A phenylalanine on a loop marks this binding site, which also spans strands of mixed polar and hydrophobic character and several acidic loop residues. The target is a DUF1934 domain-containing protein from Oscillospiraceae, and the binder is an 86-residue minibinder. Every structure and outcome here is a prediction, with no experiment behind it.

Target sequence: MEKQVFINIEGSHSGPEDSYSSQTNTQGVLRLLENGYELSYEEPDDELKGCVTTLLIEDGGLVTMTRDGAYTTQMVMERGQRHVCHYATPFGDMLLGIFAKKVESSVTEDGGELLLHYTIDVNADLASSNELKITVSGQ

Starting binder: MKLVYEKEKKYELEGFSVREILRVYKDENGKFIFELEIQIKNKKSEKELKARSDFDPSSDFRELVPIYWVIARQQVEKYIKKELEQ

Modelled complex:
């Protein structure tokens, strides 16, 4: 089962020197899977056209965020666990630690909310603290 | 390309003068390109690192800025540690 949905994304991000908030409204596709849900959307900003974000929301509480552009990044989020994400840079492939403090979903085929609180580190040096609230609703 | 972010940091560490510059450009296709320039020197030595990533177009380049600053500091600390061990 697959349906078009409205998506609101509220973000709060902080680093050592900067913090910022964001809000995005877009449309995407919600798919029912055997063991969860898949939410996908294209970035609505004209400056970021062609970037597709996919959220795989598994019944066991694992959420995988994939962003596809010139390169693909994949962040695995599991409450209380640190997962490693590969990130290519000119200084070599970096290993980013993604530690999720909160992964909570009420998303069903009728919509709902996904709350993600996570930190990103580079070799255990904290780079950012991030909070995302993603709200899915029917058209 | 259009310059959308530029910040310079200057500091002293272990007797070295350090200058870090992070620039972010946006190309015609809307993709972000990160350019990191690092200069490290003291009375004895000088090192320059300059590198450019061909993007990943996350929804907002600001999500990646703090990661690049940590990478920059790690490169600085790595170089200084090596120089002090000689």
């Amino acid at each position: 089962m697959e349906k078009q949905v409205f998506i609101n994304i509220e973000g709060s991000h902080s680093g050592p020197e900067d913090s910022y908030s964001s809000q995005t409204n877009t449309q995407g596709v919600l798919r029912l899977l055997e063991n969860g849900y898949e939410l996908s959307y294209e970035e609505p900003d004209d400056e970021l056209k062609g970037c597709v974000t996919t959220l795989l929301i598994e019944d066991g509480g694992l959420v995988t965020m994939t962003r596809d552009g010139a390169y693909t990044t994949q962040m695995v989020m599991e409450r209380g666990q640190r997962h490693v994400c590969h990130y290519a840079t000119p200084f070599g492939d970096m290993l980013l630690g993604i530690f999720a403090k909160k992964v909570e979903s009420s998303v069903t085929e009728d919509g709902g909310e996904l709350l993600l609180h996570y930190t990103i580190d580079v070799n255990a040096d904290l780079a950012s603290s991030n909070e995302l609230k993603i709200t899915v609703s029917g058209q | 390309m259009k310059l959308v972010y530029e910040k310079e940091k200057k500091y002293e560490l272990e007797g070295f003068s350090v200058r870090e510059i992070l620039r972010v450009y946006k190309d015609e296709n809307g993709k972000f390109i990160f350019e990191l320039e690092i200069q490290i020197k003291n009375k004895k030595s000088e090192k320059e690192l300059k590198a450019r990533s061909d993007f990943d177009p996350s929804s907002d380049f600001r999500e990646l800025v703090p990661i690049y600053w940590v990478i920059a500091r790690q490169q600085v600390e790595k170089y200084i540690k090596k120089e002090l061990e000689q």

The binder initially lays its helix across target Tyr87, Leu96, Ile120 and Val122, while its strands cover target Pro90 and Phe91. Each round swaps binder residues in the reference, the best design so far.

Round 1 swaps Ser53 to Gln and Pro57 to Lys, and the interface is predicted to bind better. Strand residue Gln53 keeps serine's contact with target Pro90 and reaches far enough to hydrogen-bond to the target backbone at Ala88. Loop residue 57 stays peripheral, while binder Tyr5 gains a hydrogen bond to target Asp18. Both swaps enter the reference.

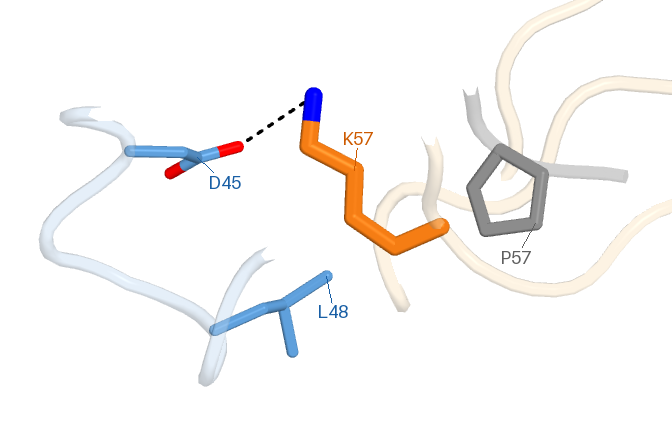
Pro57 to Lys near target Asp45 and Leu48, with the old binder overlaid on the new pose, old side chain gray, new orange and target residues blue. Here and below, any dashes link polar atoms that lie close in one sampled model; the description keeps to bonds found in a majority of the models.

Round 2, Glu63 to Asn with Pro66 to Ser, seems to enhance predicted affinity. On the helix, position 63 trades a salt bridge with target Arg67 for hydrogen bonds to target His13, Ser128 and Asn130, and rests against target Ile120. Ser66 gives up proline's packing on target Ala127 and Ser128 to bond with His13 too. Small polar groups apparently suit this patch, and both are kept.

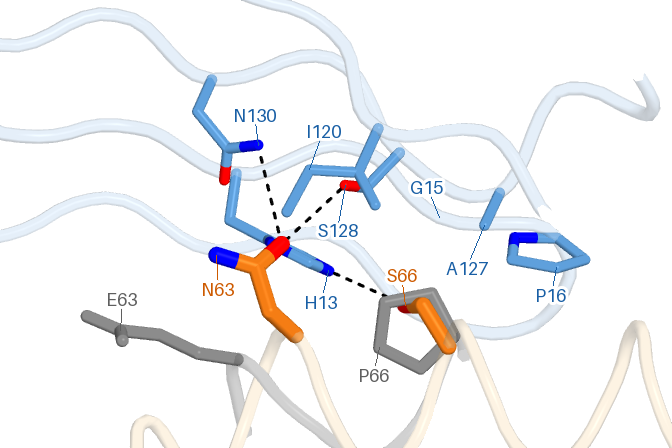
Glu63 to Asn and Pro66 to Ser, with target His13, Ile120, Ser128 and Asn130.

With Tyr5 to Phe and Gln74 to Glu in round 3, computed affinity declines sharply. Strand residue 5 loses its hydroxyl and its bond to target Asp18. On the helix, Gln74 donates hydrogen bonds to target Asp125 and the Val122 backbone. Glutamate cannot, and although it bonds to target Asn123, it brings negative charge close to Asp125. The reference stands.

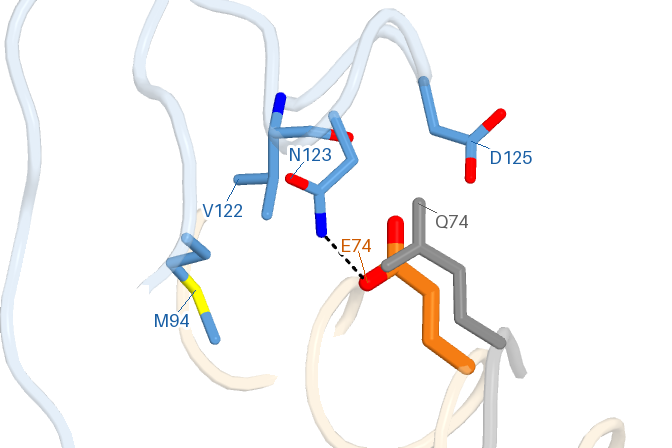
Gln74 to Glu, with target Val122, Asn123 and Asp125.

Round 4 tries Tyr5 to His and Asn63 to Leu, and the predicted verdict is strongly destabilizing for binding. The shorter His5 loses hold of target Asp18. Leu63 still meets target Ile120 but offers the neighboring polar groups no hydrogen bonds. Neither swap is kept.

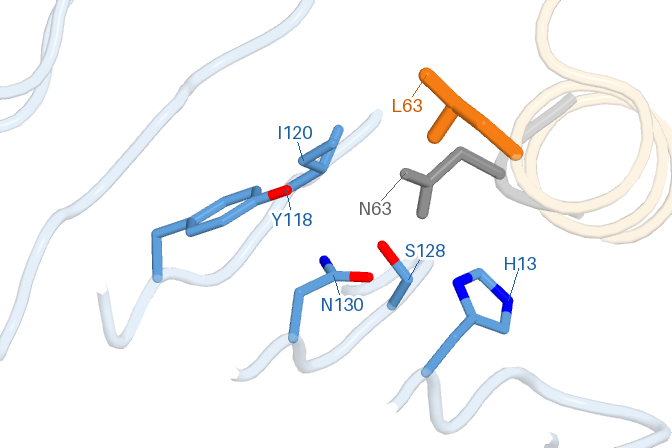
Asn63 to Leu, with target His13, Ile120, Ser128 and Asn130.

The round 5 variant, Lys26 to Met with Lys57 to Asp, is expected to bind less strongly. Strand residue Met26 still touches target Glu47 but loses lysine's salt bridge and backbone hydrogen bond, and Asp57 leaves target Cys51. Shedding positive charge near an acidic loop is a plausible cost. The reference stays.

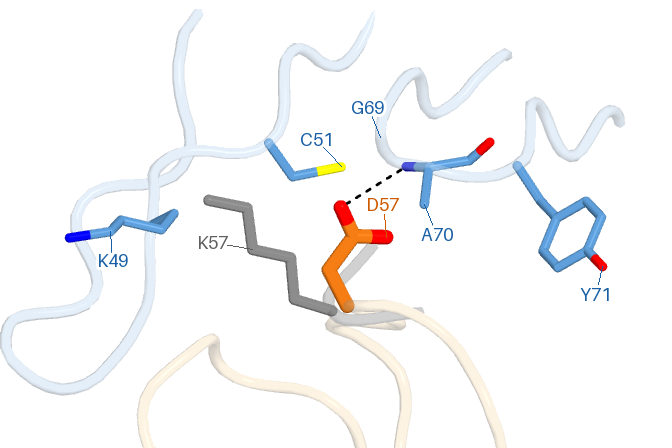
Lys57 to Asp, with target Lys49, Cys51 and Ala70.

In round 6, Leu64 to Tyr and Gln74 to Leu make the modelled binder bind worse. Helix residue Tyr64 lies against target Tyr87 as leucine does, whereas Leu74 only grazes target Val122 and Asp125. The missing amide bonds are the likelier cause, and the pair is dropped.

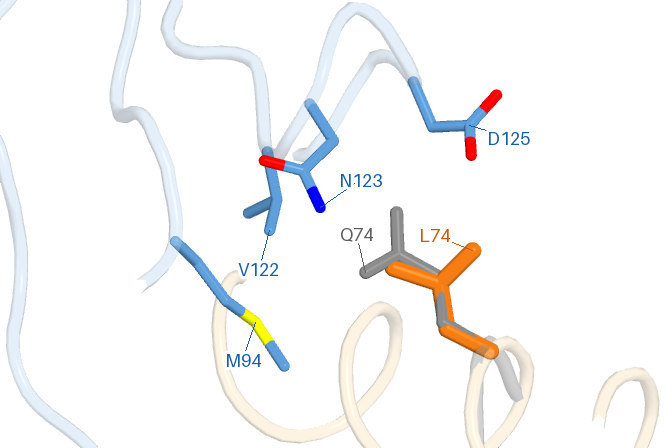
Gln74 to Leu, with target Val122, Asn123 and Asp125.

Round 7 brings Ser59 to Arg and Asn63 to Phe, and the predicted interface binds far worse. Loop residue 59, previously almost free, now touches target Ala70 and bonds to target Thr72. Phe63 contacts target Leu96 and Ile120, but these gains apparently cannot replace asparagine's hydrogen bonds. The reference is unchanged.

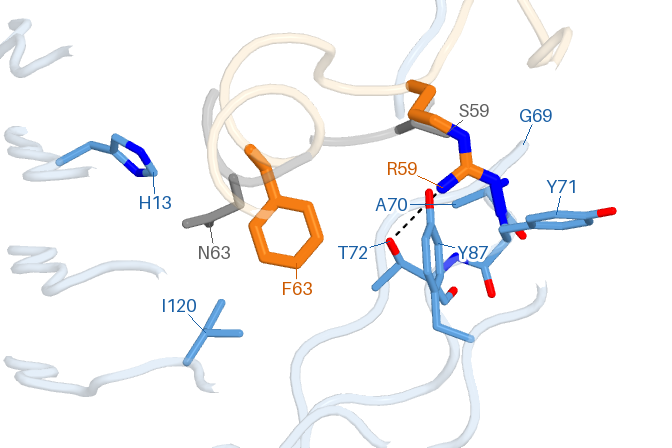
Asn63 to Phe and Ser59 to Arg, with target His13, Ala70, Thr72 and Ile120.

Round 8 combines Gln53 to Ser, Ser66 to Phe, Trp69 to Phe and Gln75 to Arg, which seem to diminish predicted affinity greatly. Ser53 loses the bond to target Ala88, and Phe66 exchanges the target His13 bond for broad packing nearby. On the helix, Phe69 loses target Glu17, while Arg75 stays on target Phe91. No single swap can be blamed, and none is kept.

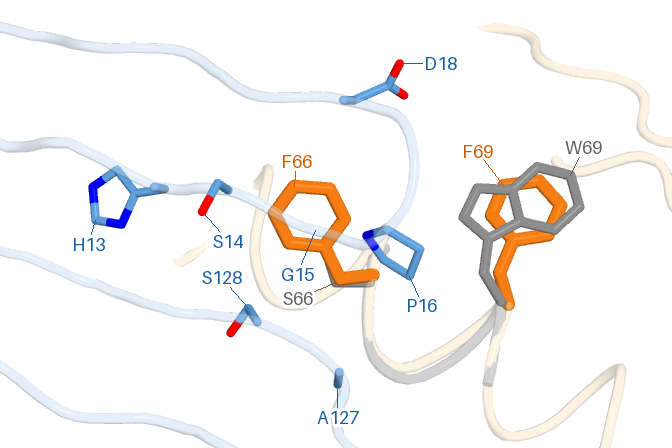
Ser66 to Phe and Trp69 to Phe, with target His13, Gly15, Asp18 and Ser128.

For round 9, Lys9 to Leu with Asn63 to Phe, computed affinity falls steeply. Strand residue Leu9 touches target Glu17 without lysine's salt bridge, and Phe63 again retains target Ile120 at the expense of the polar network. Both are discarded.

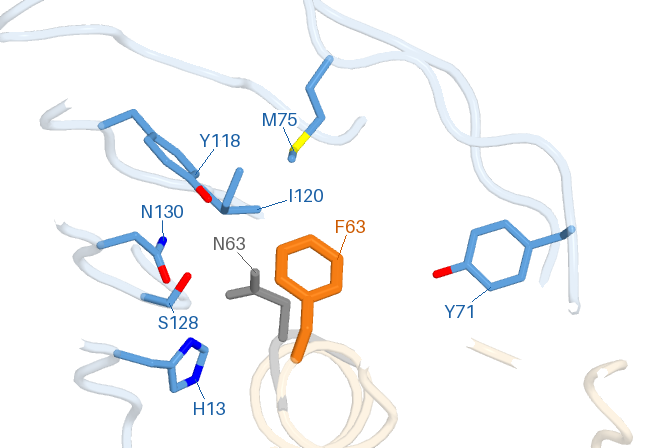
Asn63 to Phe, with target His13, Ile120, Ser128 and Asn130.

Round 10 swaps Lys26 to Arg, Ser58 to Gly, Phe61 to Lys and Tyr68 to Trp, and the predicted verdict is stabilizing. Arg26 retains only the backbone bond to target Glu47, but helix residue 61, formerly unengaged, now supplies the salt bridge. Loop residue Gly58 replaces packing on target Arg67 with a hydrogen bond from its own backbone. Helix residue 68, previously just skimming target Pro90, bonds to target Tyr87. The swaps share the credit and form the new reference.

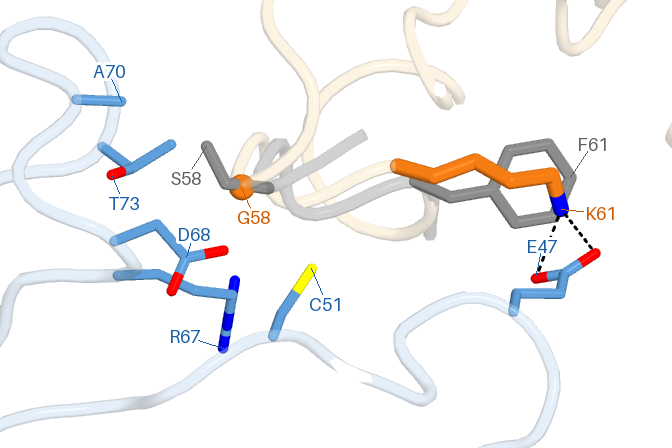
Ser58 to Gly and Phe61 to Lys, with target Glu47 and Arg67.

The round 11 variant carries Gly58 to Ser, Lys61 to Phe, Asn63 to Ser and Ser66 to His, and is expected to bind much less strongly. The first two undo the links to target Arg67 and Glu47. Ser63 is polar but seemingly too short for asparagine's network, and His66 bonds to target Asp18 in place of His13. All are dropped.

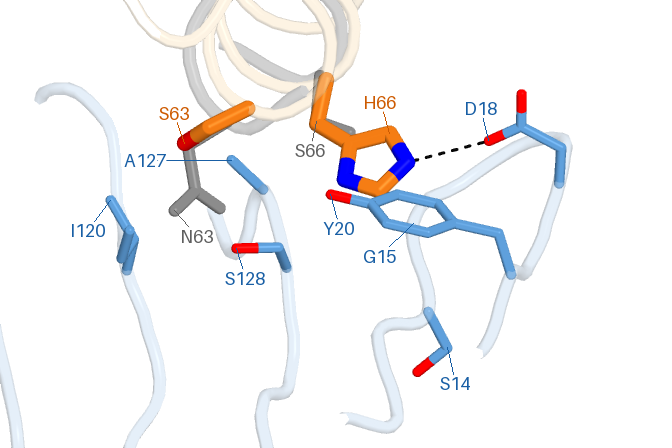
Ser66 to His and Asn63 to Ser, with target Asp18, Tyr20, Ile120 and Ser128.

In round 12, Arg52 to Leu and Lys61 to Arg make little difference to modelled binding. Strand residue 52 hardly reaches target Pro90 either way, and Arg61 preserves the salt bridge to target Glu47, suggesting that either cation serves. The reference stays.

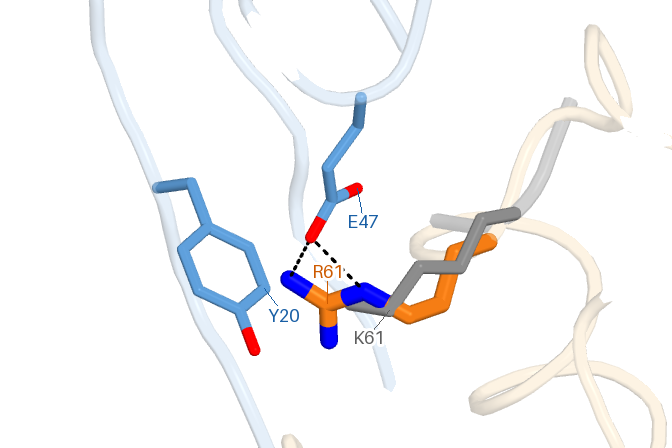
Lys61 to Arg, with target Tyr20 and Glu47.

With Lys9 to Arg and Ile67 to Thr in round 13, the predicted interface binds about the same. Arg9 maintains the salt bridge to target Glu17. The smaller helix residue Thr67 keeps target Tyr87 and Val122 but loses Leu96 and Ile120. The contacts do not explain why that costs so little. Neither swap is adopted.

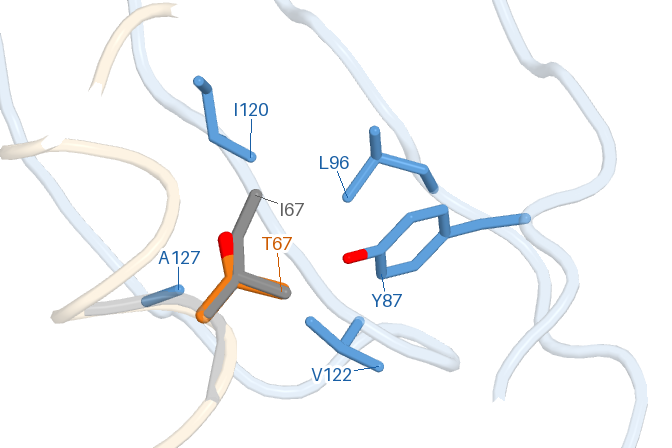
Ile67 to Thr, with target Tyr87, Leu96, Ile120 and Val122.

Round 14, with Lys57 to Leu, Ser59 to Asp, Lys61 to Glu and Val70 to Leu, seems to cut predicted affinity severely. Leu57 leaves target Cys51, Asp59 gains a bond to target Tyr118, and helix residue Leu70 adds target Asp125 to valine's contacts. Glu61 loses target Glu47, making charge reversal a likely contributor, although binder Tyr5 also loses target Asp18. The reference stands.

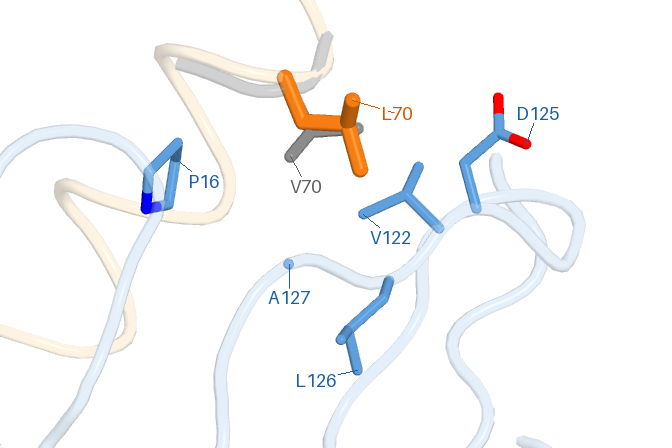
Val70 to Leu, with target Val122, Asp125 and Ala127.

For round 15, Asp56 to Phe with Arg62 to Gly, computed affinity holds roughly steady. The previously free loop residue 56 now meets target Tyr71. Helix residue 62 loses its salt bridge to target Asp45 and most contact with target His13 and Tyr20. Gain and loss may cancel, or both may be minor. The reference stays.

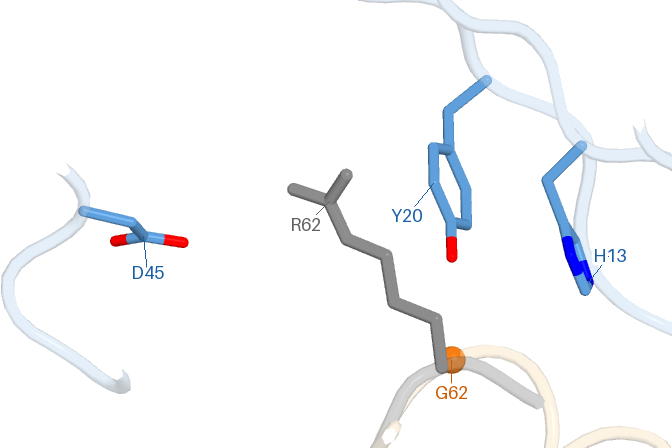
Arg62 to Gly, with target His13, Tyr20 and Asp45.

Round 16 tries Phe55 to Tyr, Gly58 to Asn, Asp60 to Gly and Asn63 to Leu, and the predicted verdict is heavily destabilizing. Strand residue Tyr55 adds a hydrogen bond to its packing on target Tyr87, and loop residue 60 remains marginal. However, Asn58 loses the bond to target Arg67, and Leu63 again forfeits the polar network. None is kept.

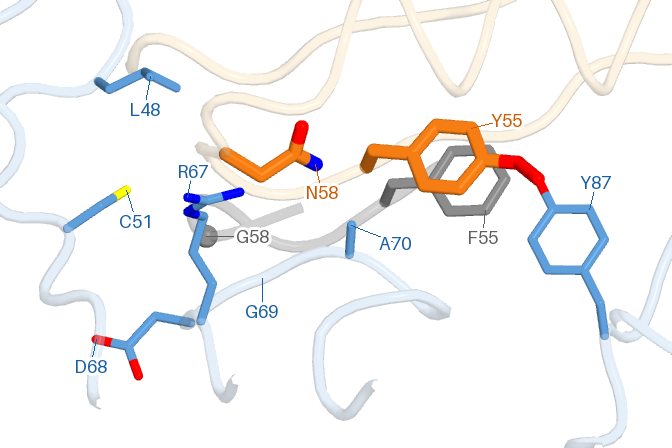
Gly58 to Asn and Phe55 to Tyr, with target Cys51, Arg67 and Tyr87.

The round 17 variant, with Arg52 to His, Leu64 to Trp, Val70 to Met and Gln74 to Glu, is expected to bind far less strongly. His52 remains peripheral, Trp64 gains packing on target Tyr87 and Leu96, and Met70 extends to target Asp125 and Leu126. Glu74 again trades bonds with target Val122 and Asp125 for one with Asn123, a loss the added bulk apparently cannot offset. These swaps are dropped.

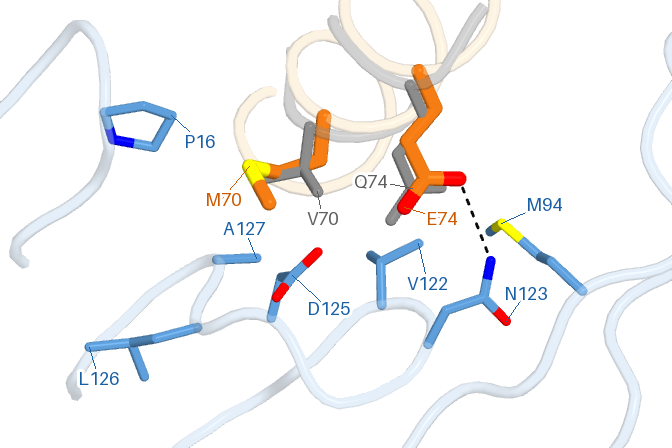
Val70 to Met and Gln74 to Glu, with target Val122, Asn123, Asp125 and Leu126.

The round 10 design is the best overall, carrying the swaps of rounds 1, 2 and 10. It is predicted to bind far better than the start, with a confidently modelled interface.

Final binder: MKLVYEKEKKYELEGFSVREILRVYRDENGKFIFELEIQIKNKKSEKELKARQDFDKGSDKRNLVSIWWVIARQQVEKYIKKELEQ

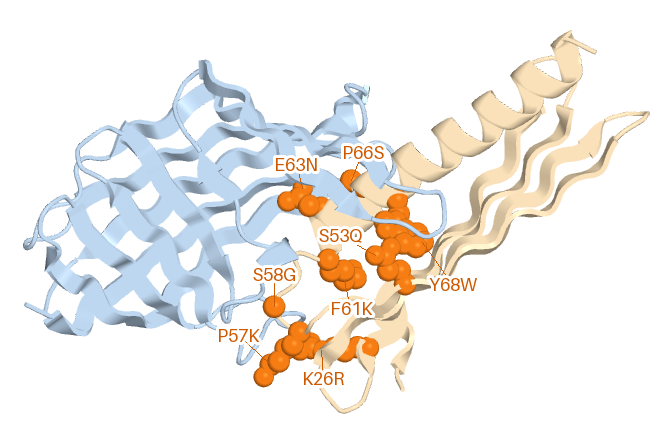
The final complex, with the target pale blue, the binder pale orange and side chains that differ from the start as orange spheres.

The predictions favor a hydrophobic center bordered by well-matched polar groups. Binder Leu36, Leu49, Ala51 and Ile71 cover target Phe91, while binder Ile67 and Val70 meet target Val122. Although no swap is tested alone, the most consistent preferences are for amides: binder Asn63 facing target His13, Ser128 and Asn130, and binder Gln74 facing target Asp125 and the Val122 backbone. Every variant replacing either fares worse.

The favored binder also has a small polar residue at 66, glycine at 58, and hydrogen-bonding Tyr5, Gln53 and Trp68. Lysine or arginine at binder positions 9 and 61 complements target Glu17 and Glu47. The predictions argue against acids at 61 or 74, bulk at 66, and trading fitted hydrogen bonds for extra hydrophobic contact.